A proline sits in a loop just ahead of a short helix in fatty acid-binding protein homolog 5-like, from Enteropneusta, and its ring offers a small nonpolar surface for a binder to close around. This protein was the target for an 86-residue minibinder. All structures and effects described here were computed, with each effect judged from a predicted interface and none measured.

Target sequence: MASLAEFAGKWVFVKHENSEPLFAEMGIPDVAAKAMAAAKPSLEIYEDDGCWVLKEASQSSPKPHLEKFKLGEPTDILTMFGKRKIIATLEDGKLYTRGTTPGDDLVAVRELVGDQLVAKVTKNNVTGVCYFCRA

Starting binder: MFEAVRELRRLFREARAKAIRSRKLSKSREEFARRFNEIVKYVTRRYEELRRSASPEERRELDRVFEKGEAALVKLYLKETEGFNR

Predicted structure:
């Protein structure tokens, strides 16, 4: 059974790259994209009752964002862009999150590189990257 | 309070009301994003106009009000767009 145990824990923001162009591609208004790119999100990953939970907190949002899923199983998550049906898989040590709805081309890839968690999000061939280190 | 600063505060109150109304009128997140961008552009243009003829003291206060008003509009956008369902 595949496991995200090595991803588990608390992660603090280091830096990001190309976030404003990614946010623009996602349809986020300019002023909001700039504010989101200036934020320093934190990430916590843990297992809860047979599911994995990704908890993201950011100064640009009043509430933490939670994604709860089982690897390989389609699930609904609520995002700032509305309800999304996703499937999360672990492939070659990388955590992929893909939309399952036709036309949903937003792909997230998270991997451990040295002591950092590197999160890459791609929309229409525009990729933004966020780097985290352990708390 | 400086008259230019009073005007900028009024413009942000109007922008907030327009953003809420635009959310209700928008049928998609993309439409709302476009409407929101236009609201922010208008306030920004008016702020620049007010700033251009302001004294150094007035400019400092205008900048403070603009920074806070812009941040409040961003928070409003993020809150209002959260409610779009398919």
């Amino acid at each position: 059974m595949a496991s995200l145990a090595e991803f588990a824990g608390k992660w603090v923001f280091v830096k990001h790259e190309n976030s404003e162009p990614l946010f623009a591609e996602m349809g986020i208004p300019d002023v909001a994209a700039k504010a989101m790119a200036a934020a320093k999100p934190s990430l916590e990953i843990y297992e809860d009752d047979g599911c994995w939970v990704l908890k993201e907190a950011s100064q640009s949002s009043p509430k933490p964002h939670l994604e709860k899923f089982k690897l390989g199983e389609p699930t609904d998550i609520l995002t700032m862009f509305g309800k999304r049906k996703i499937i999360a898989t672990l492939e070659d040590g990388k955590l992929y999150t893909r939309g399952t709805t036709p036309g949903d081309d937003l792909v997230a890839v998270r991997e451990l590189v040295g002591d950092q968690l590197v999160a890459k999000v791609t929309k229409n061939n525009v990729t933004g990257v966020c780097y985290f280190c352990r708390a | 309070m400086f008259e230019a600063v009073r005007e900028l505060r009024r413009l942000f109150r109007e922008a907030r009301a327009k953003a809420i109304r635009s959310r209700k009128l928008s049928k998609s997140r993309e439409e709302f994003a476009r409407r929101f961008n236009e609201i922010v552009k208008y306030v920004t243009r008016r702020y620049e106009e007010l700033r251009r003829s302001a004294s150094p003291e007035e400019r400092r206060e205008l900048d403070r009000v603009f920074e806070k008003g812009e941040a409040a509009l961003v928070k409003l956008y993020l809150k209002e767009t959260e409610g779009f369902n398919r």

In the starting model, binder helices 2 and 3 gathered around that proline, the target's P29, and around nearby V31. Each variant was made from the template, the best design up to that point, and compared with it. Mutations always refer to the binder.

The first variant carried E70Q, at a helix 3 glutamate that lay against the target's V31. Predicted affinity decreased, and the model could not place the binder with confidence. Glutamine is nearly the same size, which suggested that the negative charge mattered.

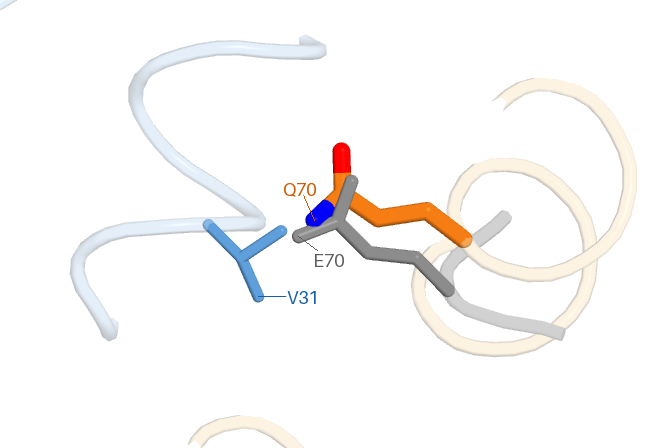
E70Q beside the target's V31, with the old side chain in gray, the new one in orange and target residues in blue. The close-ups each come from a single predicted structure, whose polar contacts are dashed; the discussion ignores those that don't recur across predictions.

R29N, V40L, E70L and L78I came together. Binder R29 had leaned on the target's F81 and hydrogen bonded to its backbone, V40 and E70 had flanked target V31, and L78 had met target S60. The predicted effect was strongly negative. No reliable complex emerged, and the loss could not be assigned to one mutation.

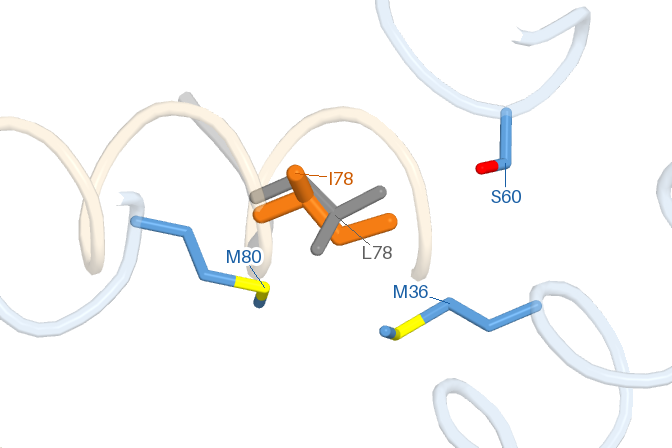
L78I, laid onto the template's pose, near the target's M36, S60 and M80.

Y77F removed the hydroxyl from a helix 3 tyrosine resting on the target's P29 and A32. Predicted affinity fell. The phenylalanine kept P29 but lost A32, and binder L78 left target S60, while binder N37 gained packing against target D30. Thinner coverage by helix 3 may have been the cost.

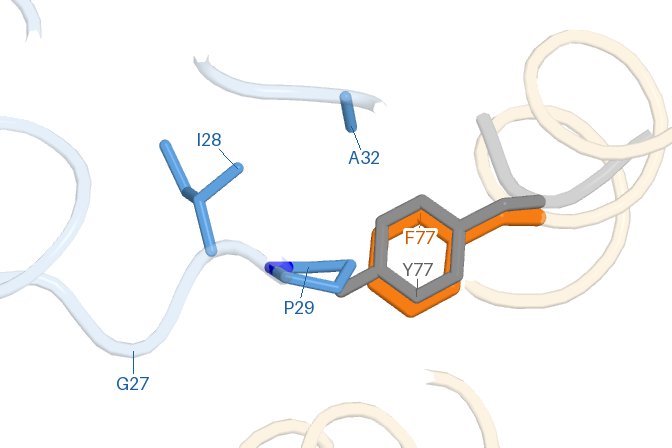
Y77F with the target's G27, I28, P29 and A32.

The next variant combined N37Q, E38R, F66L and T81A. Binder N37 had touched the target's P29 and hydrogen bonded to the D30 backbone, T81 had grazed target M80, and the other two had no lasting contact. Predicted affinity was essentially unchanged. The longer Q37 added a hydrogen bond to target D30, with no net benefit in this company.

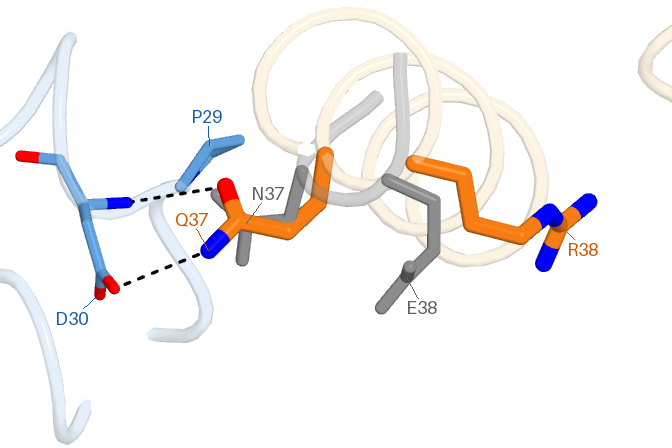
N37Q and E38R near the target's P29 and D30.

R29K, V40Q, L78Q and T81V altered residues that had met the target's F81, V31, S60 and, faintly, M80, respectively. A large decrease in predicted affinity followed, with no dependable placement. Polar amides at two packing positions were a possible cause, as was the loss of arginine's flat guanidinium group.

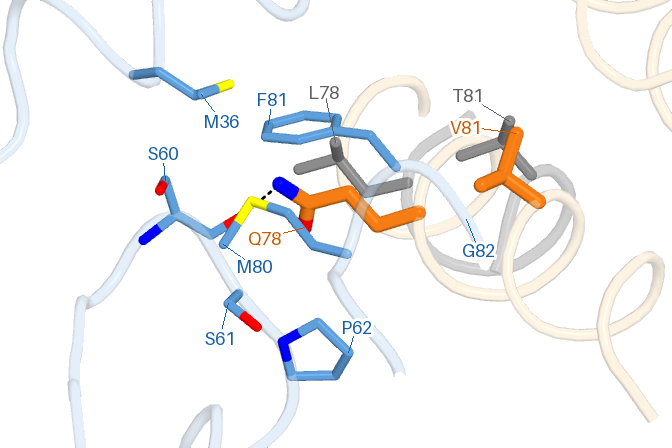
L78Q and T81V with the target's M36, S60 to P62 and M80 to G82.

Y77H put an imidazole where the tyrosine had covered the target's P29 and A32. The predicted effect was sharply negative, and the binder's position became uncertain. A smaller, more polar ring probably made a poor partner for these nonpolar residues.

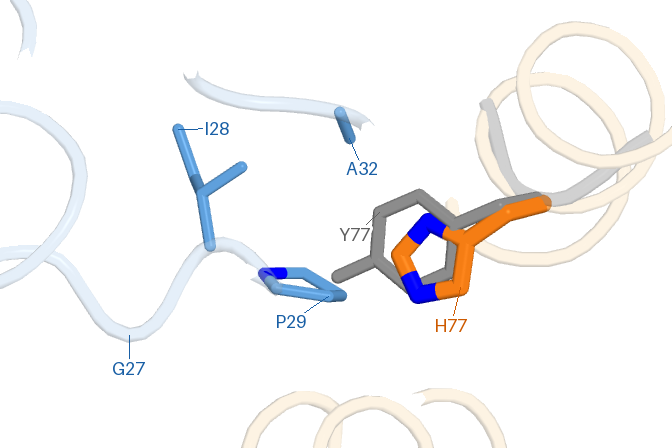
Y77H, superimposed on the template's pose, beside the target's G27, I28, P29 and A32.

L73A shortened a helix 3 leucine that had no persistent contact with the target. Predicted affinity increased, and this variant became the template. The alanine made no steady contact either, but binder E70 formed a salt bridge with target K34 and binder N37 settled against target D30, while L78 lost target S60. Removing bulk may have let the neighbors seat better. The bridge also offered a reason why the charge at position 70 had seemed to matter.

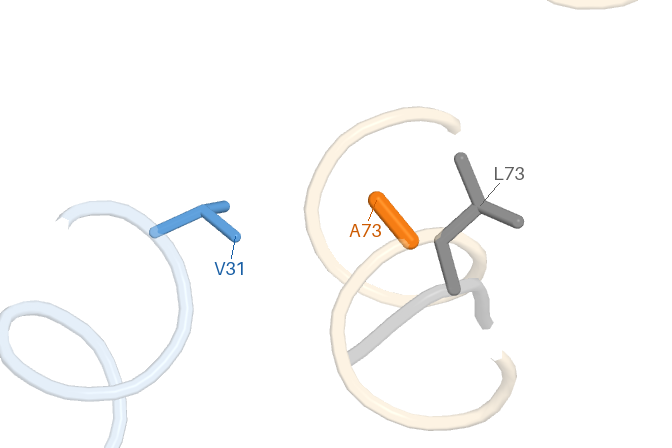
L73A near the target's V31.

R29M, E70Q and N85F were then tried on this template. Binder R29 had rested on target F81, E70 had engaged target V31 and K34, and the loop residue N85 had touched target G82 and hydrogen bonded to its backbone. Predicted affinity dropped steeply, leaving no trustworthy pose. E70Q, already unfavorable alone, removed the charge needed for the bridge, though all three could have contributed.

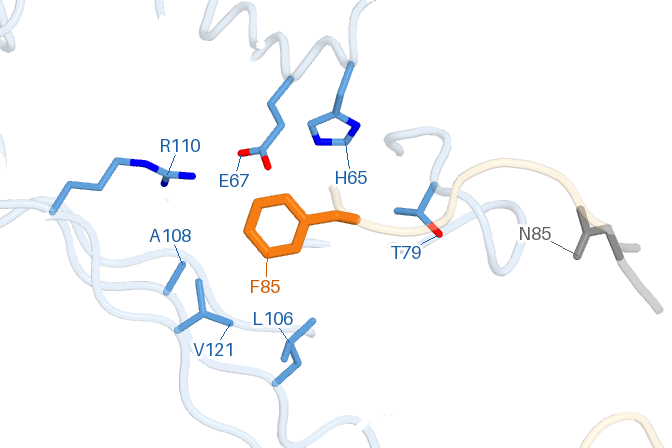
N85F, laid onto the template's pose, with target residues including H65, E67, T79 and R110.

Y77F was tested again, now that the tyrosine touched only the target's P29. The predicted effect was negative. The binder shifted: F77 and L78 reached target F81, and N37 gained a hydrogen bond to target D30. However, binder F36 and V40 came away from target V31, and N85 lost its bond to target G82. The new contacts apparently did not repay those losses.

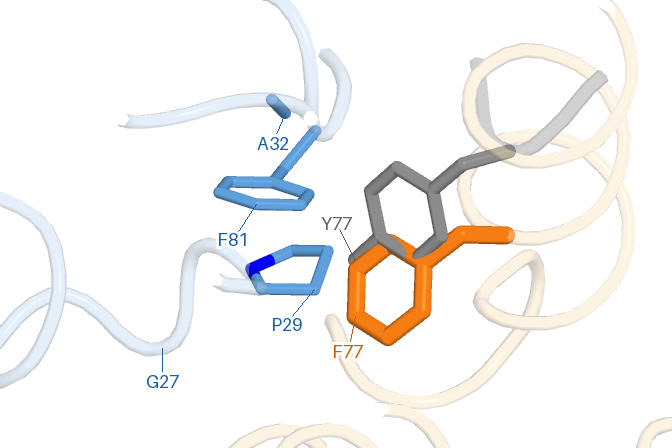
Y77F with the target's G27, P29, A32 and F81.

V5A and A17P, in helix 1 and out of contact, accompanied V74A, at a valine nestled among the target's V31, A32 and A35. Predicted affinity stayed about level, so the template was retained. A74 kept only V31, but binder A73 now touched that residue too, perhaps compensating.

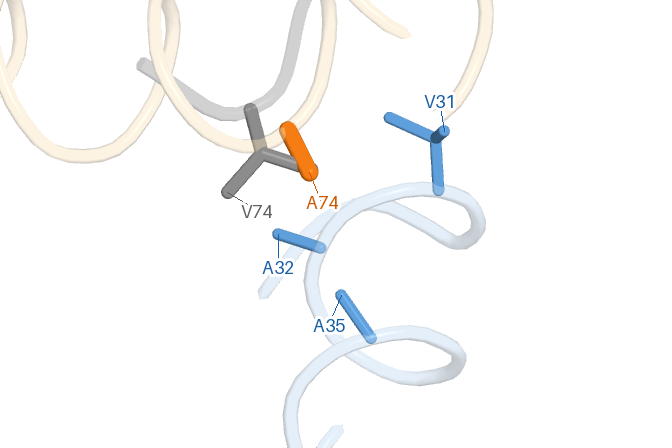
V74A facing the target's V31, A32 and A35.

K41E, E70Y, V74E and L78F formed the next set. Binder K41 had brushed target D30, E70 had engaged target V31 and K34, V74 had filled the patch of target V31, A32 and A35, and L78 had skimmed target M80. The predicted effect was heavily negative, and no convincing complex formed. Plausible causes included an acid beside D30, another on a nonpolar patch, and the lost salt bridge.

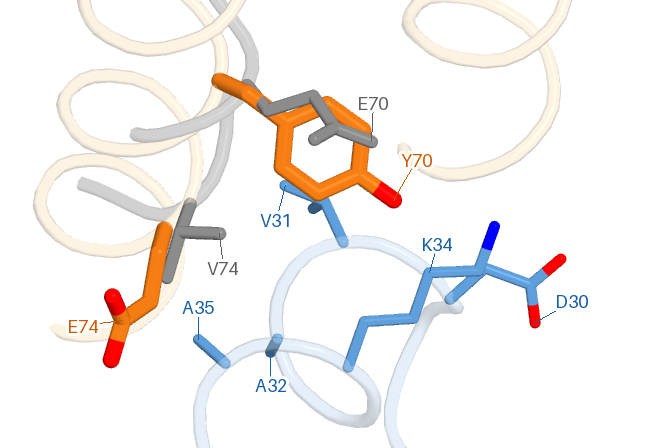
V74E and E70Y with the target's D30, V31, A32, K34 and A35.

R59A, F66S, Y77F and T81L all lay in helix 3, and of the old residues only Y77 had a steady contact, with target P29. This combination increased predicted affinity and was carried forward whole. L81 reached target M80 and F77 stayed on P29. In helix 2, binder E30 and A33 gained target F81, and R29 gained target G82, although a few contacts elsewhere lapsed. Since Y77F alone had been unfavorable, the gain presumably depended on its companions, perhaps through better coverage of the target's M80 and F81.

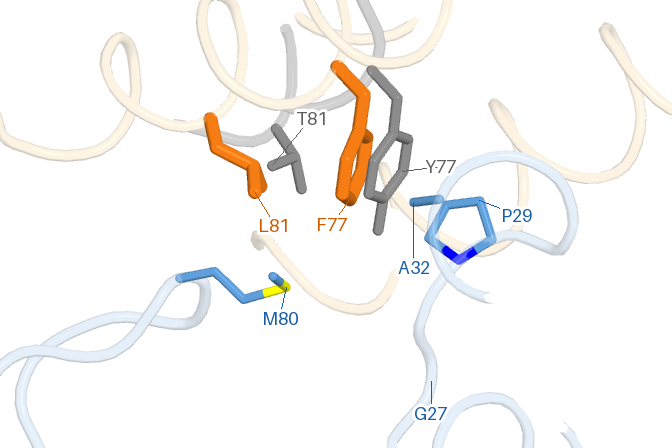
Y77F and T81L near the target's G27, P29, A32 and M80.

N37Q, K41R and F77Y followed. Binder N37 had touched target P29 and bonded to the D30 backbone, K41 had lain at the edge of D30, and F77 had covered P29. Predicted affinity went down. Q37 added a hydrogen bond and R41 a salt bridge to target D30, and Y77 reached target A32, but binder E30 and A33 lost target F81. That lost packing may have outweighed the polar gains.

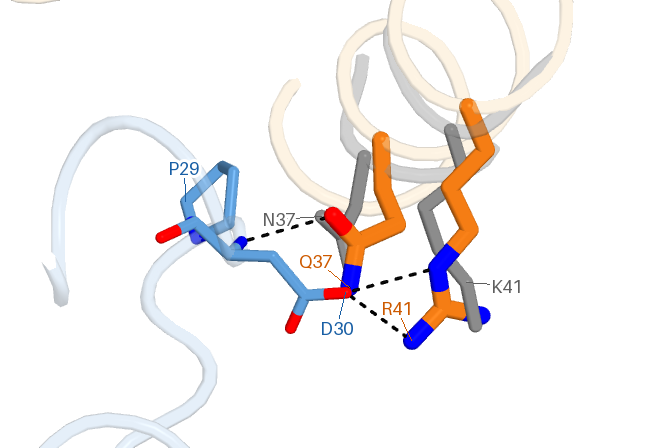
N37Q and K41R beside the target's P29 and D30.

N37Q was next made alone, replacing the asparagine that met the target's P29 and D30 backbone. Its predicted effect was negative. Glutamine kept both contacts and added packing and a hydrogen bond to D30, while binder F77 gained target A32. The contacts did not explain the decrease.

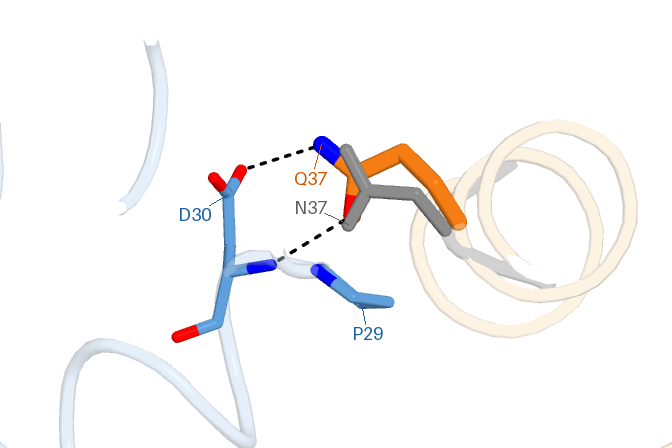
N37Q with the target's P29 and D30.

R29M exchanged the arginine lying on the target's F81 and G82 for an uncharged chain. The decrease in predicted affinity was large, and the binder had no well-defined position. A guanidinium group can stack on an aromatic ring and donate hydrogen bonds to backbone carbonyls, and methionine may have been unable to stand in for it.

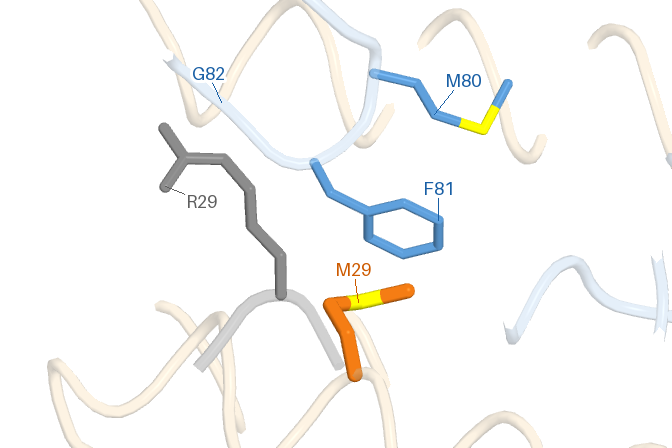
R29M, superimposed on the template's pose, near the target's M80, F81 and G82.

E30Q, K41R and L78F changed a residue resting on target F81 and two that only grazed target D30 and M80, respectively. The predicted effect was positive, making this the new template. Q30 kept F81, R41 formed a salt bridge with D30, F78 spread across target P62 and M80, and binder F77 gained target A32. Longer reach probably turned two marginal contacts into useful ones. No single mutation could be credited, and both K41R and L78F had appeared in unfavorable combinations.

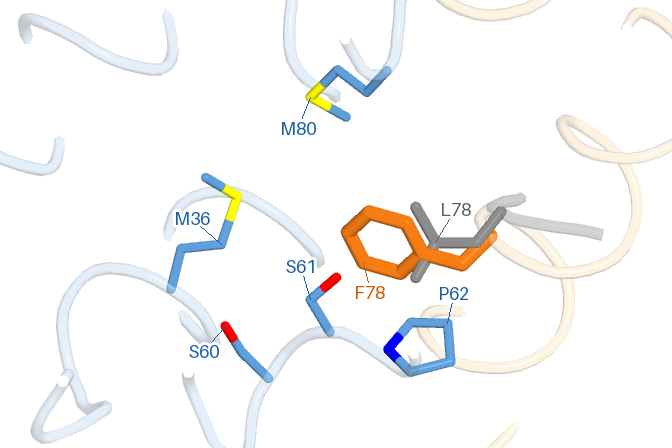
L78F with the target's M36, S60, S61, P62 and M80.

F36Y, R41Y and F78V replaced the residues touching the target's P29, its D30, and its P62 and M80, respectively. Predicted affinity declined greatly, with no secure pose. The set removed a salt bridge, shrank an aromatic contact and added a hydroxyl near the proline, any of which might have hurt.

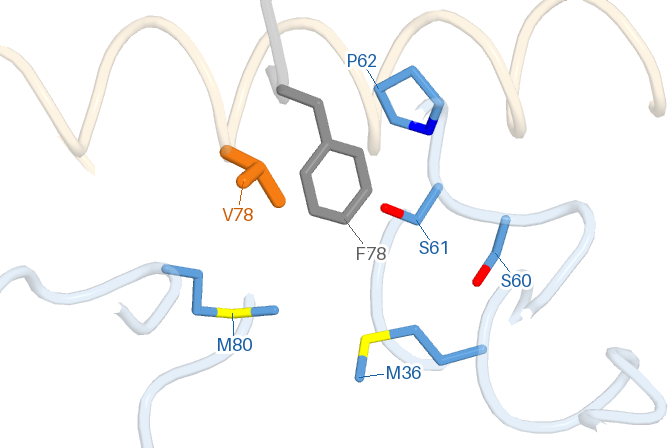
F78V near the target's M36, S60, S61, P62 and M80.

A33F, F77Y and L81M were made together. Binder A33 had sat between target P29 and F81, F77 had covered target P29 and A32, and L81 now only skirted target M80. The result was a decrease in predicted affinity. In a shifted pose, F33 met the target's A24, G27, I28 and P29, Y77 hydrogen bonded to the G27 backbone, and F78 moved onto target P29 and F81. Binder R29 and Q30 lost F81, suggesting that the larger ring at position 33 had pushed helix 2 away.

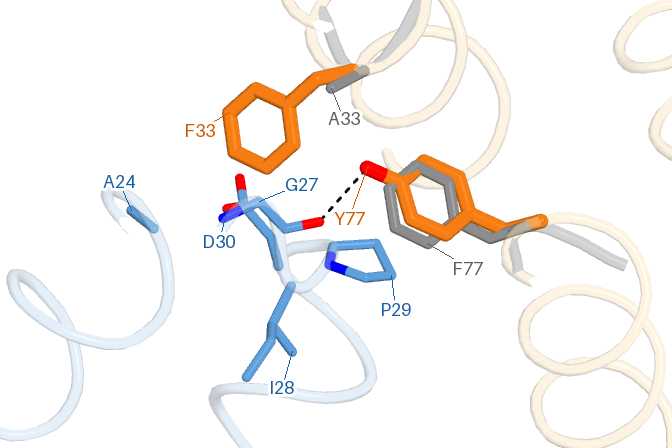
A33F and F77Y, with the old binder laid onto the new pose, beside the target's A24 and G27 to D30.

The best design was therefore the template carrying E30Q, K41R, R59A, F66S, L73A, Y77F, L78F and T81L. Its predicted affinity was far higher than that of the starting binder, and its interface was modelled with confidence.

Final binder: MFEAVRELRRLFREARAKAIRSRKLSKSRQEFARRFNEIVRYVTRRYEELRRSASPEEARELDRVSEKGEAAAVKLFFKELEGFNR

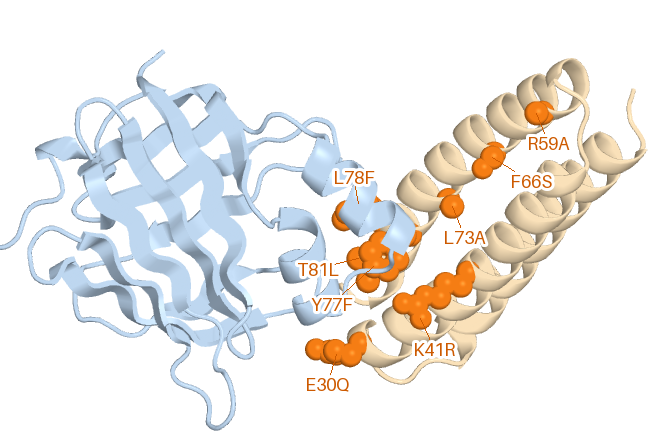
The final complex, with the target in pale blue, the binder in pale orange and side chains that differ from the start as orange spheres.

Overall, the predictions favored a nonpolar enclosure for the target's P29 and V31. Binder A33, F36, N37 and F77 surrounded the proline, while V40, E70 and V74 met the valine. Position 77 called for a six-membered aromatic ring, with phenylalanine accepted only alongside other changes. Alanine was preferred to leucine at 73 and appeared tolerable at 74. Arginine at 29, supported by Q30 and A33, covered the target's F81, and a large ring at 78 spanned target P62 and M80. Complementary charges completed the interface, pairing binder R41 with target D30, E70 with target K34, and E82 with target K63.

The predictions most directly disfavored methionine at binder position 29, glutamine at 70, histidine at 77 and, in the later template, glutamine at 37. Combined mutations also cautioned against bulk at 33 and acids at 41 or 74. Added hydrogen bonds did not by themselves raise predicted affinity, and variants that gave up packing on the target's F81 to make new contacts fared worse.